Client: The target is a cyclophilin TM1367-like domain-containing protein from Hyphomicrobiales: MSTTVRITIGDTAIDAVCRDTPTARAVVEACPFTAEANVWGEEVFFSAPIDAGDEADQKQVVEPGEIAYWVQGGAIAIGFGPTPASTGDEIRLVAPTNIWADAVGDVRALKAAKAGDPVRVEAV

The starting nanobody is: QVQLVESGGGLVQAGGSLRLSCAASGATSSIVLTTWFRQAPGKEREFVAAVTWKDGTTTYLPSVKGRFTISRDNAKNTVYLQMSSLKPEDTAVYYCGGLAGYYGPYTVFRKYWGQGTQVTVSS

Predicted starting complex, target first:
């Protein structure tokens, strides 16, 4: 049994299927919440009002569709292509992150997101 | 508020070294990440290196990896960029940037920038 979270950034919505992780449970518990988008290359990130610690299987290089949480920054991050730190086509985040959900559909839709766009996160 | 001041730029021959400093003052406990960027004339601003303040995780632009080292001295609220094996293409104004998190009913990130320091690498 898995929970789906809808992340809306500006006019773009991404459904994310939660993994069975402490971070995912914390995100679901915090829903609904709002934030403001930030961009870094082909990555969108925003603050999440959750308290989660470092998980043993953190990743700095993520696969398309993996939805991440940056513990020190308190931020959910969604990479959809290369960032300024990337070599080649890899999606490299600024730090290792907890992976807590997998996107339904193509996260490259987030190319339309701009810094300052409103973010809403809600359980569906 | 956070203020960032860069220093250590100058003119250096190819193959040489420089150390840049980024001194932070003000509400520095809110900083989560310090980043160096650079901008050459007619080019967009380019990420160079970042360090997280709490655990010291470092991340680099691939073209500088192995030549540049970012480090922090939290007691002095200062981040350094040690540049070695400098090349003419490293010529740019180097900016120190800070990402600060402000937590409350809304968690908001603020970005802070220094004025920049010129680095010129001659052949």
């Amino acid at each position: 049994m898995s929970t789906t979270v809808r992340i809306t950034i500006g006019d773009t919505a991404i459904d994310a299927v939660c993994r069975d992780t402490p971070t995912a449970r914390a995100v679901v518990e915090a829903c609904p919440f709002t934030a403001e988008a930030n961009v870094w290359g082909e990555e969108v990130f925003f603050s999440a009002p959750i308290d989660a610690g470092d998980e043993a299987d953190q990743k700095q290089v993520v696969e398309p569709g993996e939805i991440a949480y940056w513990v020190q920054g308190g931020a959910i991050a969604i990479g959809f292509g290369p960032t300024p730190a990337s070599t080649g086509d890899e999606i490299r985040l600024v730090a290792p992150t907890n992976i807590w959900a997998d996107a339904v559909g193509d996260v490259r839709a987030l190319k339309a997101a701009k810094a300052g766009d409103p973010v809403r996160v809600e359980a569906v | 508020q956070v203020q960032l001041v860069e220093s250590g730029g100058g003119l250096v021959q190819a193959g040489g070294s420089l150390r840049l400093s980024c001194a932070a003052s003000g509400a520095t406990s809110s900083i989560v990440l310090t980043t160096w960027f650079r901008q050459a004339p007619g080019k967009e601003r380019e990420f160079v290196a970042a360090v997280t303040w709490k655990d010291g995780t470092t991340t680099y632009l691939p073209s500088v990896k192995g030549r540049f080292t970012i480090s922090r001295d939290n007691a002095k609220n200062t981040v350094y960029l040690q540049m070695s094996s400098l090349k003419p293409e490293d010529t740019a104004v180097y900016y120190c940037g800070g990402l600060a998190g402000y937590y409350g009913p809304y968690t908001v990130f603020r970005k802070y920038w220094g004025q920049g320091t010129q680095v010129t690498v001659s052949s």

Consultant: All structures and binding outcomes here are predictions rather than measurements.

Client: Numbering each chain sequentially, what does V32S in the binder's CDR1 do?

Consultant: Computed binding goes down sharply. Valine only grazes target W70 and Q72, yet the serine mutant cannot be placed reliably on the target. Such light contacts hardly explain the loss; valine may also support the loop's shape.

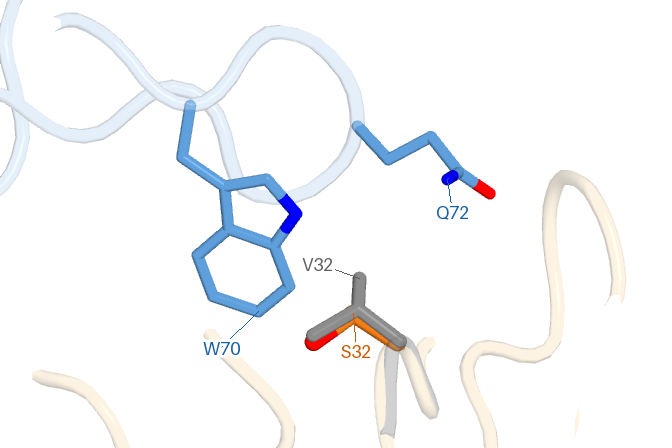
V32S, overlaid on the earlier pose, with the old side chain gray, the new one orange and target W70 and Q72 blue. Dashes in these pictures mark polar contacts in a single prediction; the text counts only contacts that most of the models share.

Client: What about T57Y in CDR2?

Consultant: The calculation favors it, and it becomes the incumbent. Like threonine, tyrosine rests against target A95 and P96, but it also reaches Q60, packing against it and forming a hydrogen bond. That reach may outweigh the hydrogen bonds lost elsewhere, to target Q72 and G73.

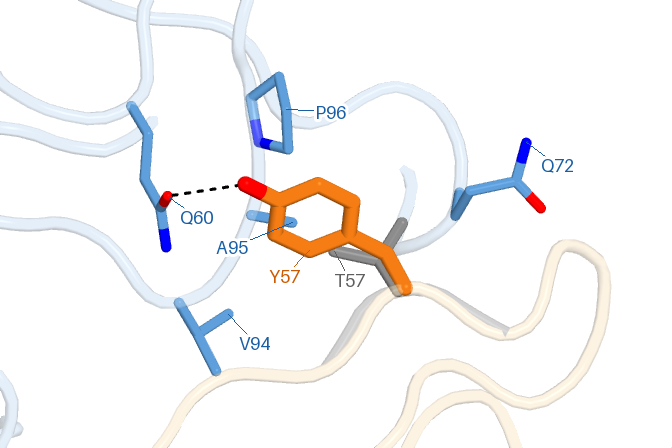
T57Y beside target Q60, A95 and P96.

Client: And K111Q in CDR3?

Consultant: Computed binding goes up, so Q111 is kept. Lysine only brushes target N38 and V39, and glutamine has no consistent contact. Elsewhere, binder F37 meets target P84, while binder T59 and P62 lose packing. Removing a positive charge might help, but the contacts give no clear explanation.

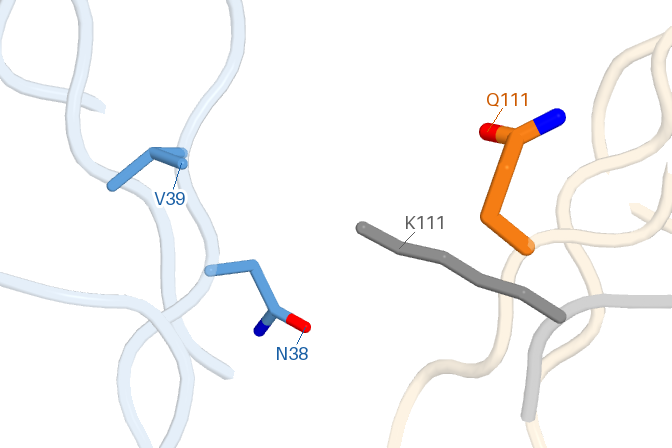
K111Q near target N38 and V39.

Client: How does K54Q/D55N/L99M/F109Q, spanning CDR2 and CDR3, fare?

Consultant: It is disfavored, and the incumbent stays. Binder F109 lies against target N38, F45, S47 and A75; glutamine trades that for a hydrogen bond to the G73 backbone, and the binder shifts. M99 preserves leucine's packing with target F45 and W70, while binder positions 54 and 55 only skim target Q72. Losing the aromatic ring is a plausible cause, though this mutant cannot separate the substitutions.

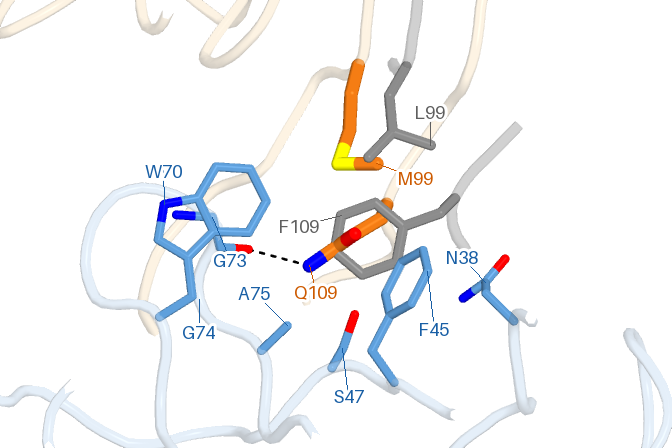
F109Q and L99M among target F45, S47, W70 and G73.

Client: What happens with Y57E?

Consultant: The calculation strongly disfavors it. Glutamate gives up tyrosine's hydrogen bond and packing, making only faint contact with target Q72 and P96. A negative charge may be poorly suited to the nonpolar patch at target A95 and P96.

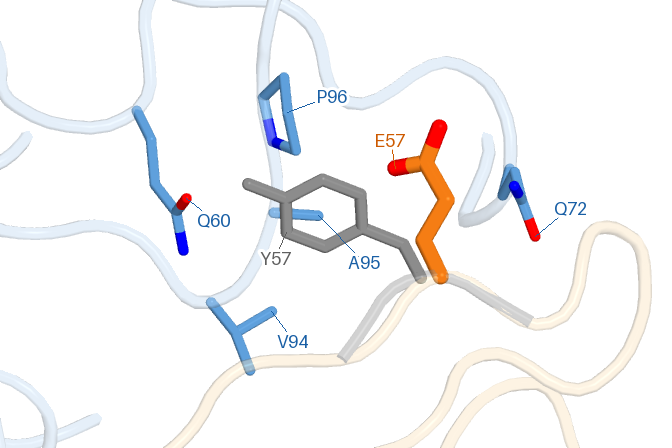
Y57E with target Q60, Q72, A95 and P96.

Client: And F109S alone?

Consultant: Computed binding falls steeply. Serine holds no lasting contact where phenylalanine covers target F45 and its neighbors, and the binder shifts again. This suggests that these target strands need a large hydrophobic side chain across them.

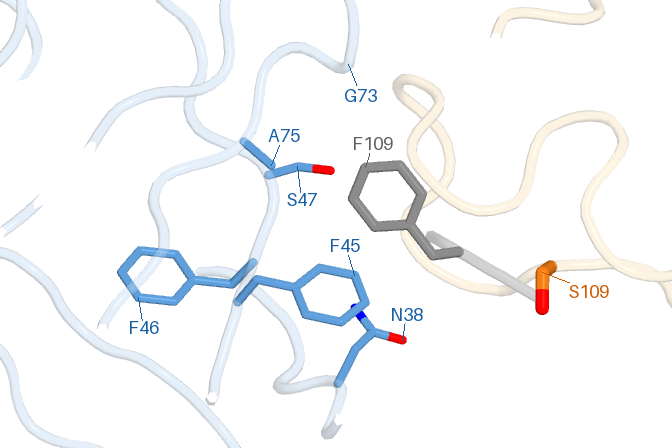
F109S facing target N38, F45, S47 and A75.

Client: What does T52V in CDR2 do?

Consultant: It is favored and joins the incumbent. Threonine sits loosely by target W70 and A95, whereas valine packs against W70 and Q72. Swapping a hydroxyl for a methyl keeps the size and probably suits the tryptophan ring better. Binder Q111 also gains a hydrogen bond to the target's V39 backbone, while F109 loses target N38.

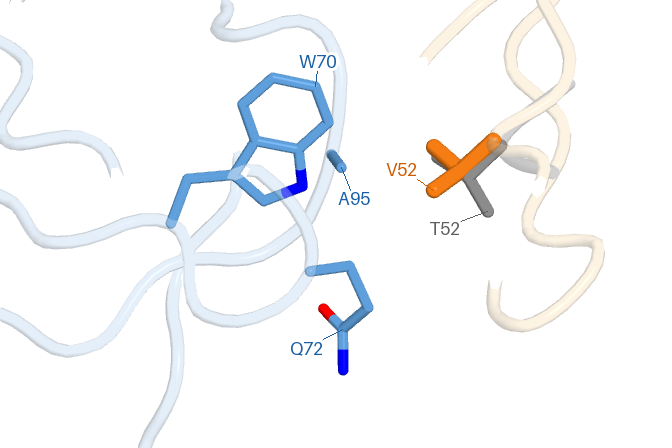
T52V next to target W70, Q72 and A95.

Client: How about Q111W?

Consultant: Computed binding is about level, so glutamine stays. Tryptophan exchanges the bond to target V39 for packing against W40. Binder Y106 and V108 gain contact with target E36, but binder T107 loses its backbone hydrogen bond to target S47. The gains and losses may cancel.

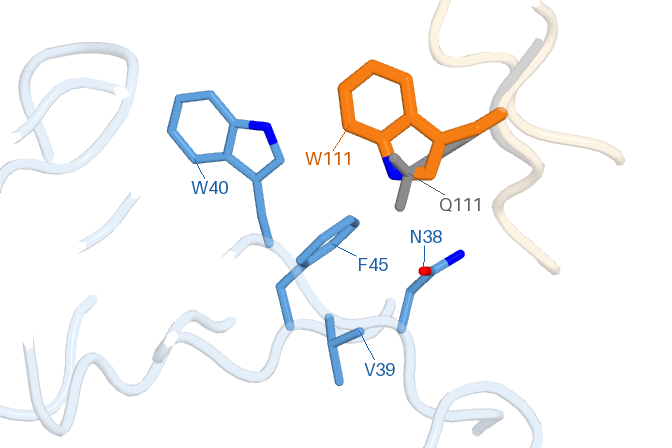
Q111W near target V39 and W40.

Client: What about D55N/G101R/Y106I/T107I, in CDR2 and CDR3?

Consultant: Computed binding rises, and all four are carried forward. Where glycine has no stable contact, R101 hydrogen-bonds to the backbone of target A48, G73 and G74; arginine's long, donor-rich side chain suits exposed carbonyls. I106 keeps target A35 and adds T34, I107 stays against target S47 without the backbone bond, and N55 still meets target Q72. Binder V108 and F109 gain packing, while Q111 loses its hydrogen bond. No single substitution can be given the credit.

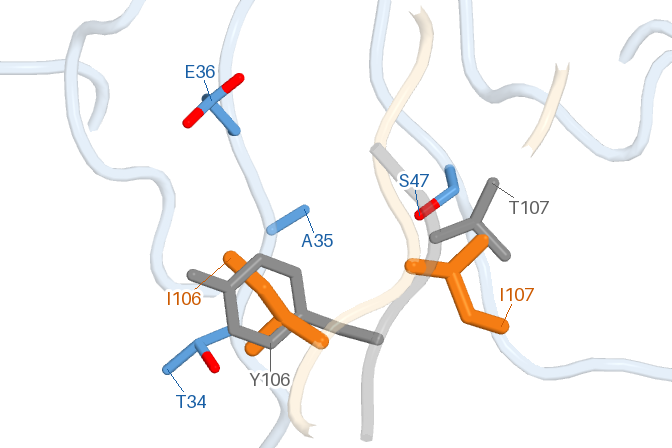
Y106I and T107I alongside target T34, A35, E36 and S47.

Client: And Y103R in CDR3?

Consultant: The calculation is indifferent, so Y103 remains. Neither side chain engages the target steadily, which may explain the tolerance. Binder R101 loses its hydrogen bond to target G74 at no evident cost.

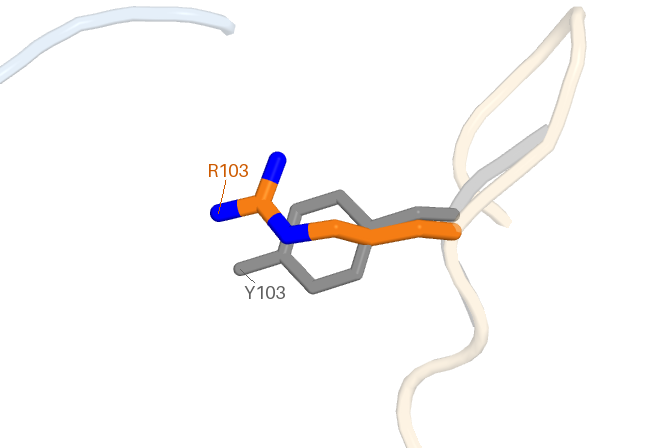
Y103R, with no target residue close enough to draw.

Client: What does N55S do?

Consultant: Computed binding holds steady, and the incumbent keeps asparagine. Both residues lean on target Q72, so either small polar side chain seems adequate.

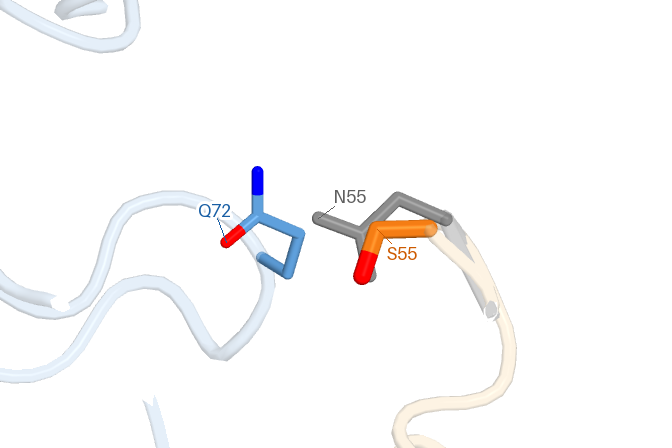
N55S beside target Q72.

Client: How does Y57V fare?

Consultant: It comes out about even, and tyrosine stays. Valine loses target Q60 and A95 and scarcely reaches P96, so the contacts do not explain the tie. In this incumbent, tyrosine's hydrogen bond appears dispensable, which suggests that glutamate's penalty owes more to its charge than to the missing ring.

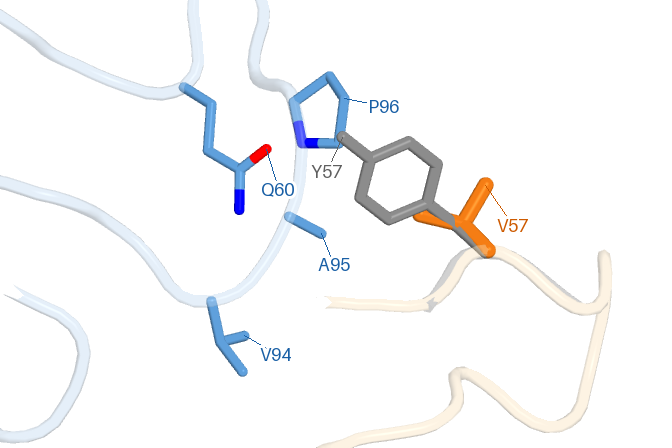
Y57V with target Q60, A95 and P96.

Client: What about L99G in CDR3?

Consultant: It is heavily disfavored. Glycine has no side chain to replace leucine against target F45 and W70. Binder F109 also loses target F46, S47 and A75, although I107 picks up target P49. Leucine probably both fills the space by the aromatic rings and steadies CDR3.

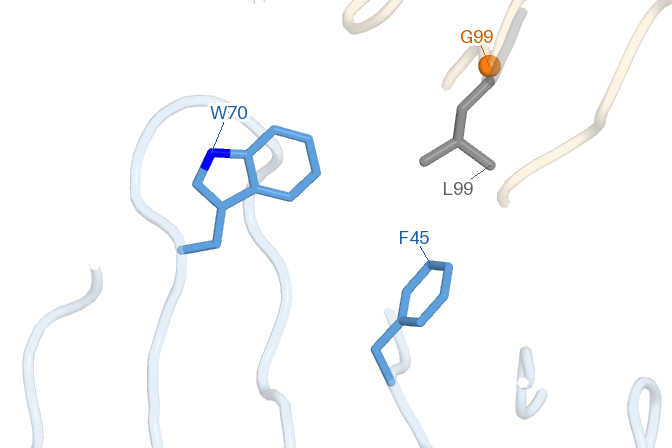
L99G opposite target F45 and W70.

Client: And Y57Q/R101I/F109L/R110S?

Consultant: Computed binding drops a long way, so none is kept. Q57 retains only target P96. I101 cannot reproduce arginine's hydrogen bonds to the target backbone. L109 still covers target F45, F46 and S47 but misses N38 and A75, and S110, also in CDR3, loses arginine's salt bridge to target E36. Any of these losses could contribute.

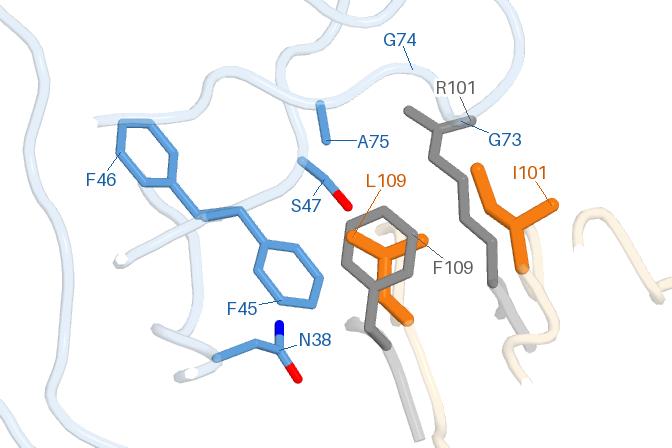
F109L and R101I among target F45, S47, G73 and G74.

Client: What does V108I in CDR3 do?

Consultant: Computed binding is essentially unchanged, leaving valine in place. Both side chains sit against target E36, and the extra carbon apparently adds little.

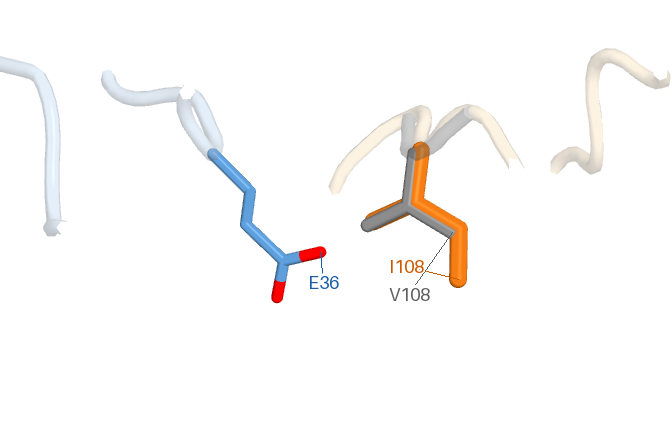
V108I beside target E36.

Client: Which design is best overall?

Consultant: The incumbent carrying T52V/D55N/T57Y/G101R/Y106I/T107I/K111Q is strongly favored over the start, with a confidently predicted interface. Its sequence is: QVQLVESGGGLVQAGGSLRLSCAASGATSSIVLTTWFRQAPGKEREFVAAVVWKNGYTTYLPSVKGRFTISRDNAKNTVYLQMSSLKPEDTAVYYCGGLARYYGPIIVFRQYWGQGTQVTVSS

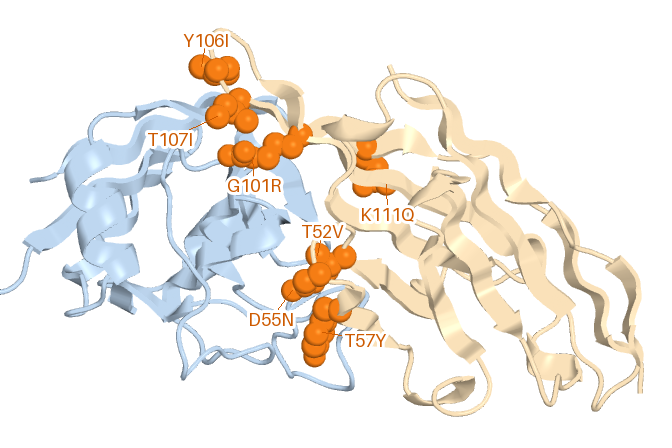
The final complex, with the target pale blue, the binder pale orange and side chains that differ from the start as orange spheres.

Client: What does this target want from a binder?

Consultant: The predictions favor hydrophobic cover around target F45 and W70: phenylalanine at binder position 109, leucine at 99, and valines at 32 and 52. Binder L33, F37 and F47 extend that packing toward target V94, P84 and W40, and T59 hydrogen-bonds to target Q60 and V94, though no mutant tests these positions.

The favored design also places R101 by the target backbone and R110 by target E36, but evidence for both comes only from combined substitutions. Binder position 57 accepts tyrosine or valine, 111 does better with glutamine than lysine, and 55, 103 and 108 tolerate the individual swaps tried. The calculation argues against serine at 32, glutamate at 57, and very small residues at 99 or 109.